# Side-chain changes in a minibinder against a plasmid stabilization protein

The target was a plasmid stabilization protein from unclassified Euryarchaeota, possibly a single domain of it. Its site comprised a largely hydrophobic strand edge with neighboring loops and helices.

Target sequence: MGPRAVAAEKALQPKQRKKLEWWIARLKQDAFAGDQIPKALIPPQLATRSGLPAPIANAWRFELPLAHRGVYTVQSTPGIGAVVLILEILSHKDYDRLFGYG

Starting minibinder: MDYIILIMLRYFVEAARESGAEIFLENNRVTVEFKSEEARRRFLEFLVNEVGYSREEAEEIVRELGRFKEEEQ

Predicted structure:
């Protein structure tokens, strides 16, 4: 029940959790269903602040109710189709601060 | 046949931290390296008990993204 465990994130309200479960199901069928973030706009610290030892090569996002956004990266893995690695689920304010928008 | 593994990075990182495992990112591929079978077991148990993956899903994550450090030559 990995996707349902992810949807149990304590900070999410019920409508956000329901939409997150929808996005998890969608991304498990099409890893590229979100909106691609242009490479030039990916903050260099996005991956490292999230706990990765180096910058990521791609980033994608999807929207949740109350102006929250999920940010993820996609990786190819031999033997399966892909790994979708959700890096952050951010409020509007936190997203703008991380991505440098005013 | 082909399918997608979906992971919340926060929990992957915490599992590595709690088990003493190390995370690598090489060629845009994330892996976790275990120093022992006990570290691997602790990592897997964190995914199941704290994150809530099924044991099958947790085993899949470890199989696809995990490796042992004991391969030094």
């Amino acid at each position: 029940m990995g996707p349902r465990a992810v949807a149990a994130e304590k900070a999410l309200q019920p409508k956000q959790r329901k939409k997150l479960e929808w996005w998890i199901a969608r991304l498990k069928q099409d890893a590229f269903a979100g909106d691609q973030i242009p490479k030039a706009l990916i903050p260099p610290q996005l991956a490292t602040r999230s706990g990765l030892p180096a910058p990521i090569a791609n980033a994608w996002r999807f929207e949740l109710p109350l102006a929250h956004r999920g940010v993820y990266t996609v990786q190819s893995t031999p033997g399966i189709g892909a790994v979708v690695l959700i890096l952050e689920i951010l409020s509007h304010k936190d997203y703008d601060r991380l991505f440098g928008y005013g | 046949m082909d399918y997608i593994i979906l992971i919340m990075l926060r929990y992957f990182v915490e599992a590595a931290r709690e088990s003493g495992a190390e995370i690598f990112l090489e060629n845009n591929r994330v892996t976790v390296e275990f120093k022992s079978e006990e570290a691997r077991r602790r990592f897997l148990e964190f995914l199941v008990n704290e994150v809530g993956y099924s044991r099958e899903e947790a085993e899949e994550i470890v199989r696809e993204l995990g490796r042992f450090k004991e391969e030094e030559q």

All structures and binding effects here were computed, so experiments might show something different.

Initially, binder I5, I7 and L9 formed backbone hydrogen bonds with target A82, V84 and I86, while binder L6 rested against target I24, L27 and V84. Each variant was made from the baseline, meaning the best design so far. Below, residues belong to the binder unless labeled as the target's.

## 1. I4K + Y53F + E57Q

For predicted binding, I4K + Y53F + E57Q was very harmful. Strand residue I4 had lain against target K28, D30, A31 and V84, whereas lysine reached only target I80. A positive charge may fit poorly beside target K28, although positions 53 and 57 also lost faint contacts.

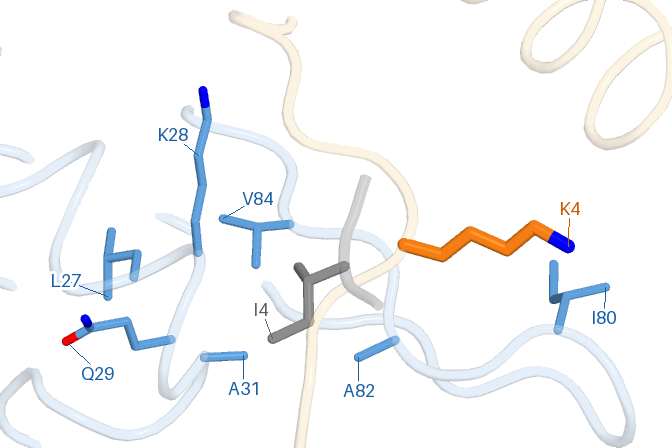
I4K near target K28, A31, I80 and V84, with the old side chain gray, the new one orange and target residues blue. Dashes in these pictures mark polar contacts in a single prediction; the text counts only contacts that most of the models share.

## 2. L9A + F12L + L25I

Applied to the baseline, L9A + F12L + L25I favored predicted binding, and all three were carried forward. At the start of the first helix, A9 kept its backbone bond to target I86 and its contacts with target L52, L85 and L87. L12 now grazed target L85, and I25, in the second strand, added target I56. Smaller helix residues may have let these hydrophobic surfaces settle together, but no substitution was isolated.

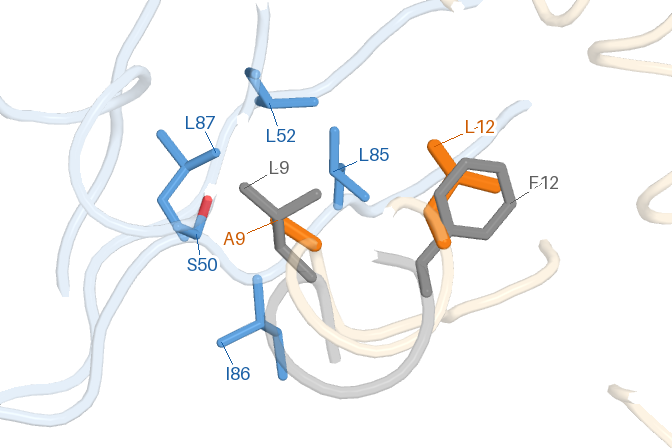
L9A and F12L beside target S50, L52, L85, I86 and L87.

## 3. I7R + L12D + I25A

In the model, I7R + L12D + I25A seemed strongly unfavorable to binding. No reliable complex emerged. I7 had paired with target V84 and I86, L12 sat near target L85, and I25 covered target P53, A54 and I56. Introducing charges and trimming I25 plausibly removed too much nonpolar surface.

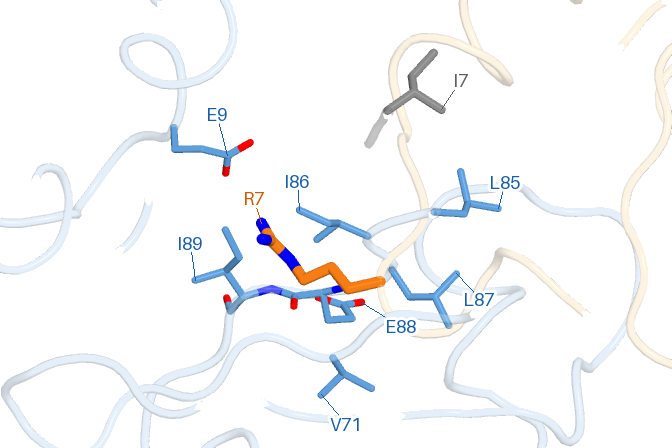
I7R overlaid on the baseline pose, near target E9, L85, I86 and L87.

## 4. M1L + I25Y + R29H

M1L + I25Y + R29H was harmful to predicted binding. In the third strand, R29 had hydrogen-bonded to target S76 and T77, while the shorter histidine only leaned on target Q75. Y25 added target L52, but A9 lost that contact, suggesting the ring disturbed the fit. Position 1 remained marginal.

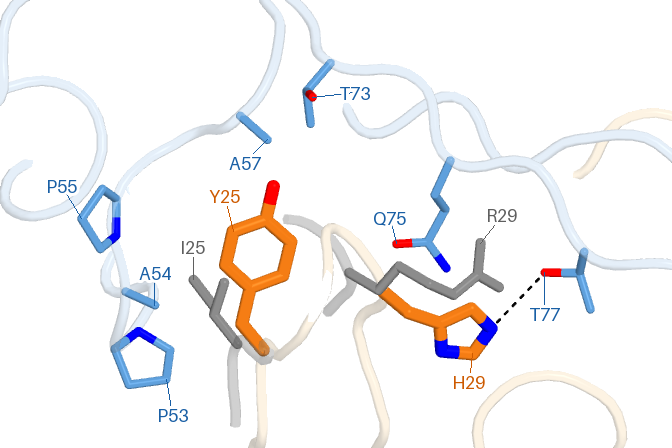
I25Y and R29H with target P53, A54, Q75 and T77.

## 5. V51N + E64A

V51N + E64A was roughly binding-neutral in the prediction and was not kept. Position 51, in the second helix, only brushed the target either way. In the third helix, position 64 exchanged contact with target V83 for a backbone hydrogen bond to target T77, so glutamate appeared dispensable at this stage.

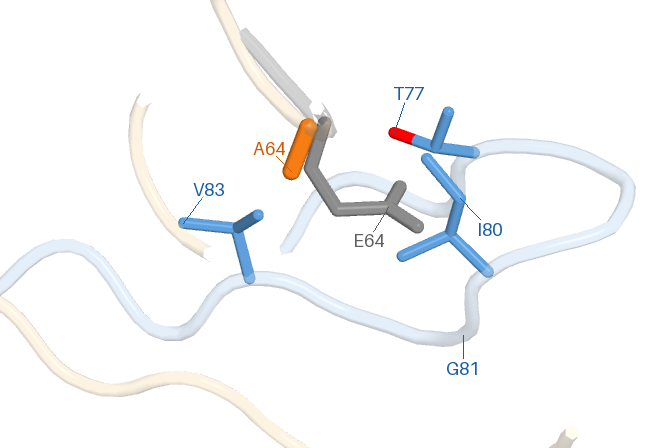
E64A near target T77, I80, G81 and V83.

## 6. T31S + Y53V

T31S + Y53V appeared favorable to modelled binding and became the baseline. Neither new side chain touched the target steadily, and loop residue Y53 had only skimmed target M1 and G2. Elsewhere, N28 gained a hydrogen bond to target N58, while A9 lost target L85 and L87. These contacts did not clearly explain the gain.

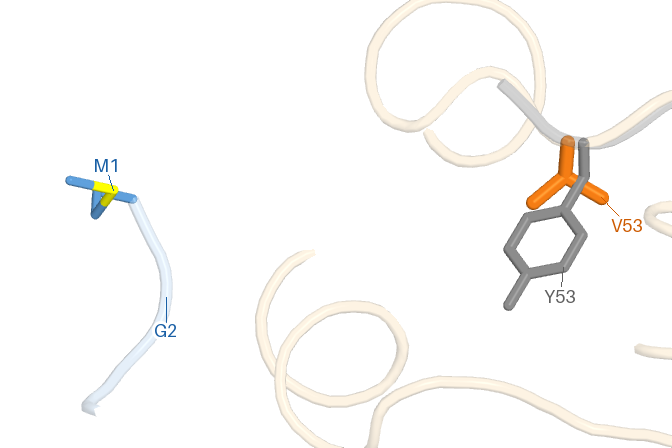
Y53V with target M1 and G2.

## 7. I4V + I5L + A9Q

For binding, I4V + I5L + A9Q was predicted to be very harmful. The model could not place this variant confidently. I4 had contacted target residues 28–31, I5 target V83, and A9 target L52. Polar glutamine may have suited that leucine poorly, though leucine at position 5 also removed the beta-branching that strands favor.

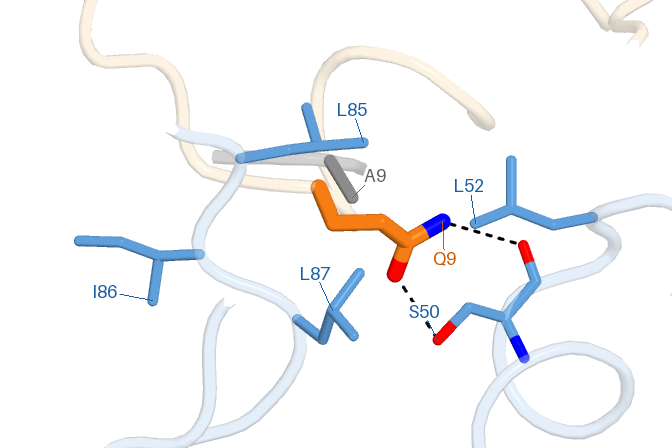
A9Q beside target L52, L85, I86 and L87.

## 8. I7K + F24R + N28G

On the baseline, I7K + F24R + N28G strongly disfavored predicted binding. K7 formed a salt bridge with target E9, but I7's backbone pairing with target V84 and I86 was gone. Glycine lost N28's loop hydrogen bonds to target N58 and S76, and position 24 stayed peripheral. The new ion pair apparently could not compensate.

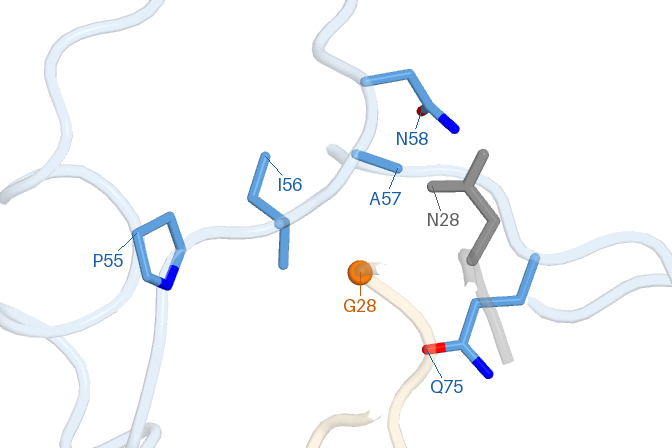
N28G near target P55, I56, A57, N58 and Q75.

## 9. I7S + V30Y

I7S + V30Y looked highly unfavorable to computed binding. It yielded no dependable pose. Serine is a weaker strand former than isoleucine, which may have undermined pairing with target V84 and I86. Tyrosine may also have crowded the spot where V30, in the third strand, met target Q75 and V83.

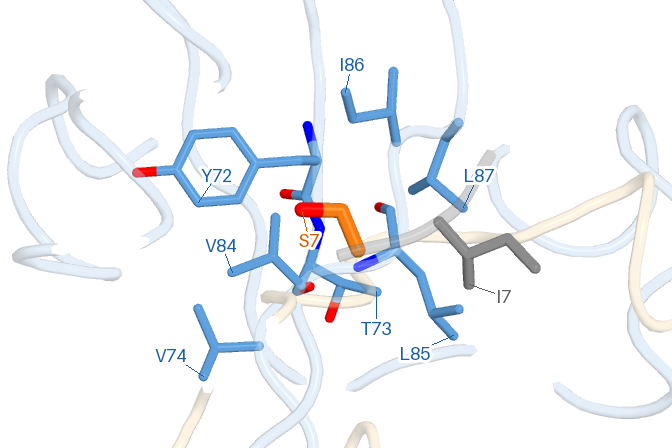
I7S overlaid on the baseline pose, near target V84, L85, I86 and L87.

## 10. R10E + V13L + E64L

The predicted effect of R10E + V13L + E64L on binding was harmful. In the first helix, R10 had been just within reach of target S50, whereas E10 hydrogen-bonded to the backbone of target R4 and A5. L13 retained target G51 and L52, and L64 gained target I80, G81 and V83. Losses elsewhere, including A9 against target L52, may have outweighed these additions.

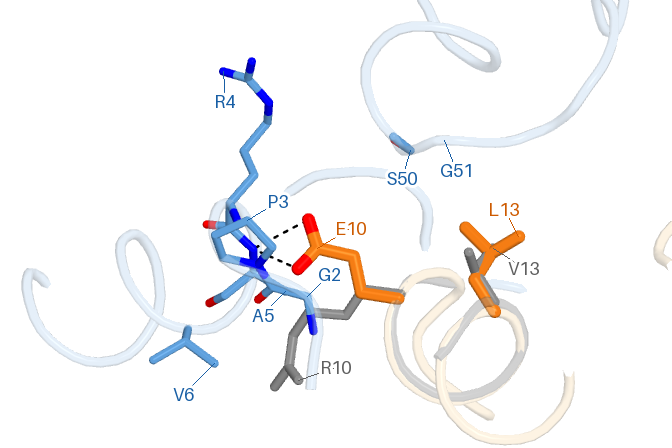
R10E and V13L with target R4, A5, S50 and G51.

## 11. Y3Q + A9L + V30Q

Applied to the baseline, Y3Q + A9L + V30Q heavily disfavored modelled binding. The binder's placement became uncertain. Glutamines replaced Y3, which lay against target G81, and V30, which touched target V83. Leucine had been accommodated at position 9 in the starting design, so its bulk alone was not an obvious explanation.

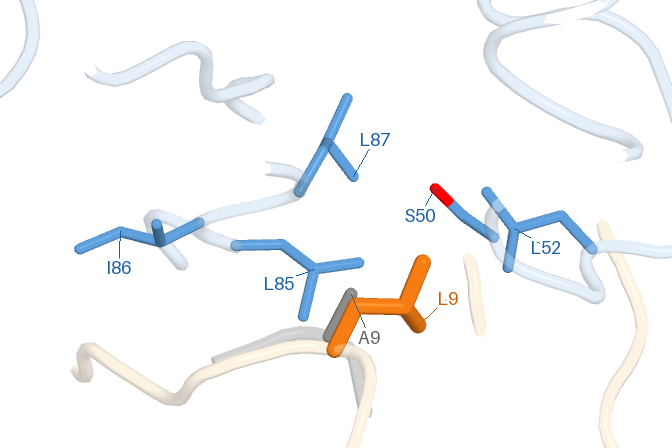
A9L near target S50, L52, L85 and L87.

## 12. I5D + I23W + L65Y

In the prediction, I5D + I23W + L65Y seemed very unfavorable to binding. No trustworthy arrangement was found. Aspartate, a poor strand former, put charge where I5 had met target V83. Tryptophan also greatly enlarged second-strand I23 beside target P53, while L65 had lacked a steady target contact.

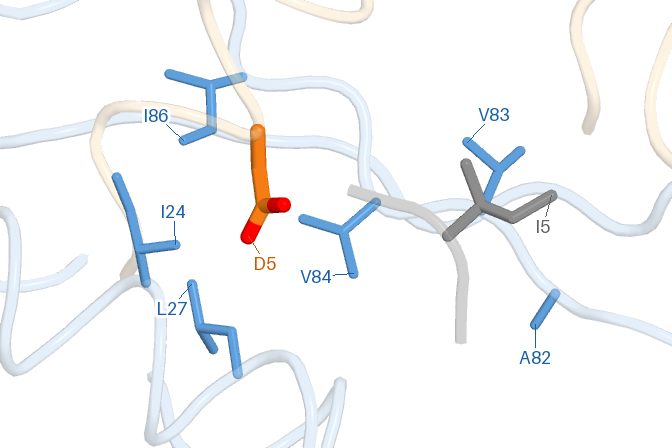
I5D overlaid on the baseline pose, near target A82, V83 and V84.

## 13. I5Q + I23F + E64A

For predicted binding, I5Q + I23F + E64A was harmful. Q5 preserved the backbone bonds to target A82 and V84 but lost side-chain contact with target V83. F23 added target L52 as A9 lost it, and A64 bonded through its backbone to target T77. Since E64A had been tolerated in an earlier variant, positions 5 and 23 were the likelier causes.

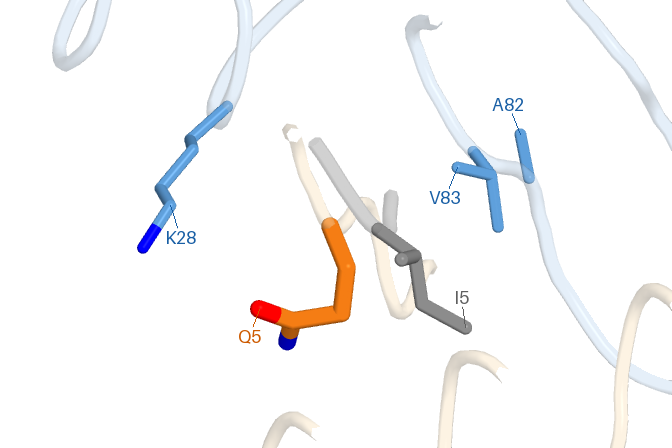
I5Q with target K28, A82 and V83.

## 14. Y3P + M8D + R29E

Y3P + M8D + R29E favored predicted binding and was carried forward. P3 kept the backbone bond to target A82 and added target I80, perhaps stiffening the approach to the first strand. D8 touched target I86, as methionine had. E29 kept its backbone bond to target Q75 and now lay along target S76, T77 and P78. E64, previously without steady contact, hydrogen-bonded to target T77, G79, I80 and G81. A closer fit to this loop may explain the joint gain.

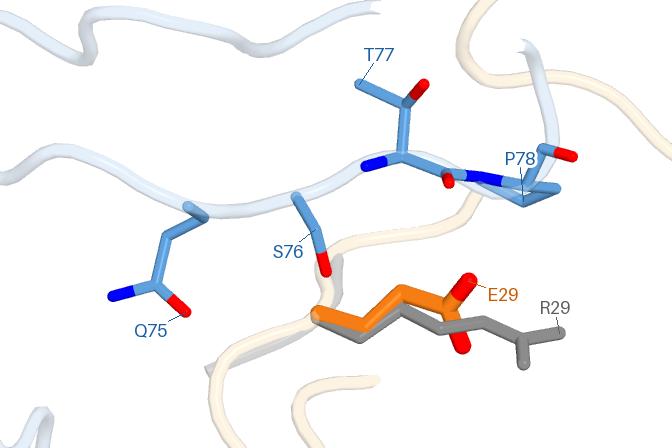
R29E beside target Q75, S76, T77 and P78.

## 15. N28Y + E29S + E64Y

Placed in the baseline, N28Y + E29S + E64Y appeared strongly unfavorable to computed binding. Y28 touched target A57 but lost the backbone bonding to target S76, and S29 retained only a trace of contact with target Q75. Y64 still hydrogen-bonded to target I80 but gave up target T77 and G79. The hold on that loop had apparently loosened from both sides.

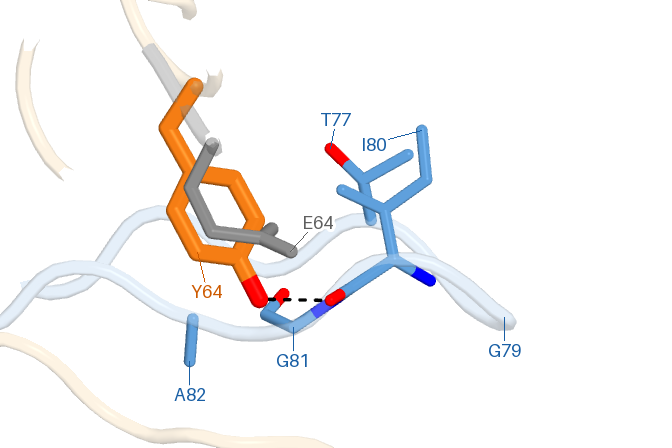
E64Y near target T77, G79, I80 and G81.

## 16. D8E + L12T + E64D

For binding, D8E + L12T + E64D was predicted to be very harmful. The complex could not be modelled with confidence. Aspartate may have been too short to reproduce E64's hydrogen bonds to the target loop. However, position 8 also grew beside target I86, and L12 became smaller and more polar near target L85, leaving the cause unresolved.

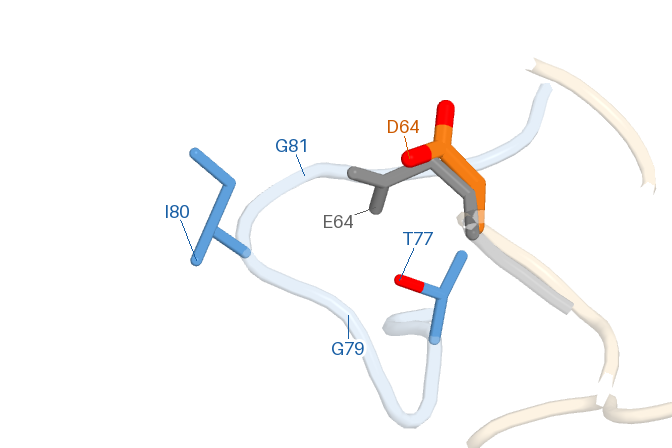
E64D overlaid on the baseline pose, near target T77, G79, I80 and G81.

## What the predictions favored

Variant 14 was the best overall, carrying Y3P + M8D + L9A + F12L + L25I + R29E + T31S + Y53V. Its interface was confidently modelled, and its predicted binding was far better than the starting design's.

Final minibinder: MDPIILIDARYLVEAARESGAEIFIENNEVSVEFKSEEARRRFLEFLVNEVGVSREEAEEIVRELGRFKEEEQ

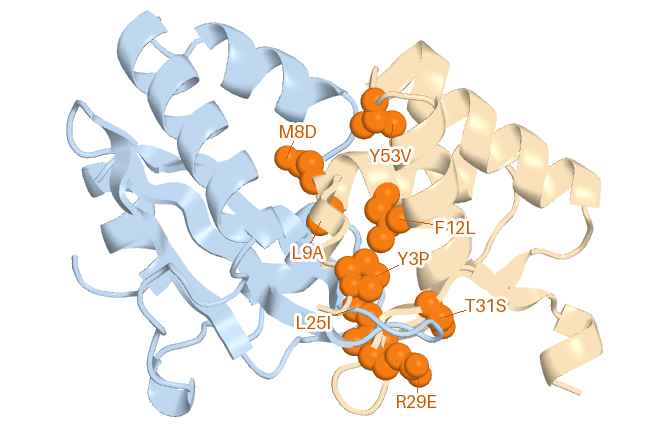
The whole final complex, with the target pale blue, the binder pale orange and side chains differing from the start as orange spheres.

The predictions favored a hydrophobic strand at positions 4–7, with beta-branched I5 and I7 pairing along target A82, V84 and I86, and L6 against target I24 and L27. Small A9 and aliphatic V13, I23 and I25 covered the target's 51–56 loop, with L12 near target L85. The target's 75–81 stretch was held by P3, compact V30 and polar N28, E29 and E64, the last of which became extensively engaged only in the final design.

Because substitutions always came in groups, the warnings remained inferences. The predictions disfavored variants with charged or polar residues at positions 4, 5, 7, 12 or 30, aromatic rings at 23, 25 or 30, or changes that stripped hydrogen bonds from target S76 and T77. Extra contacts elsewhere did not make up for weakened strand pairing or a poorer fit to the loops.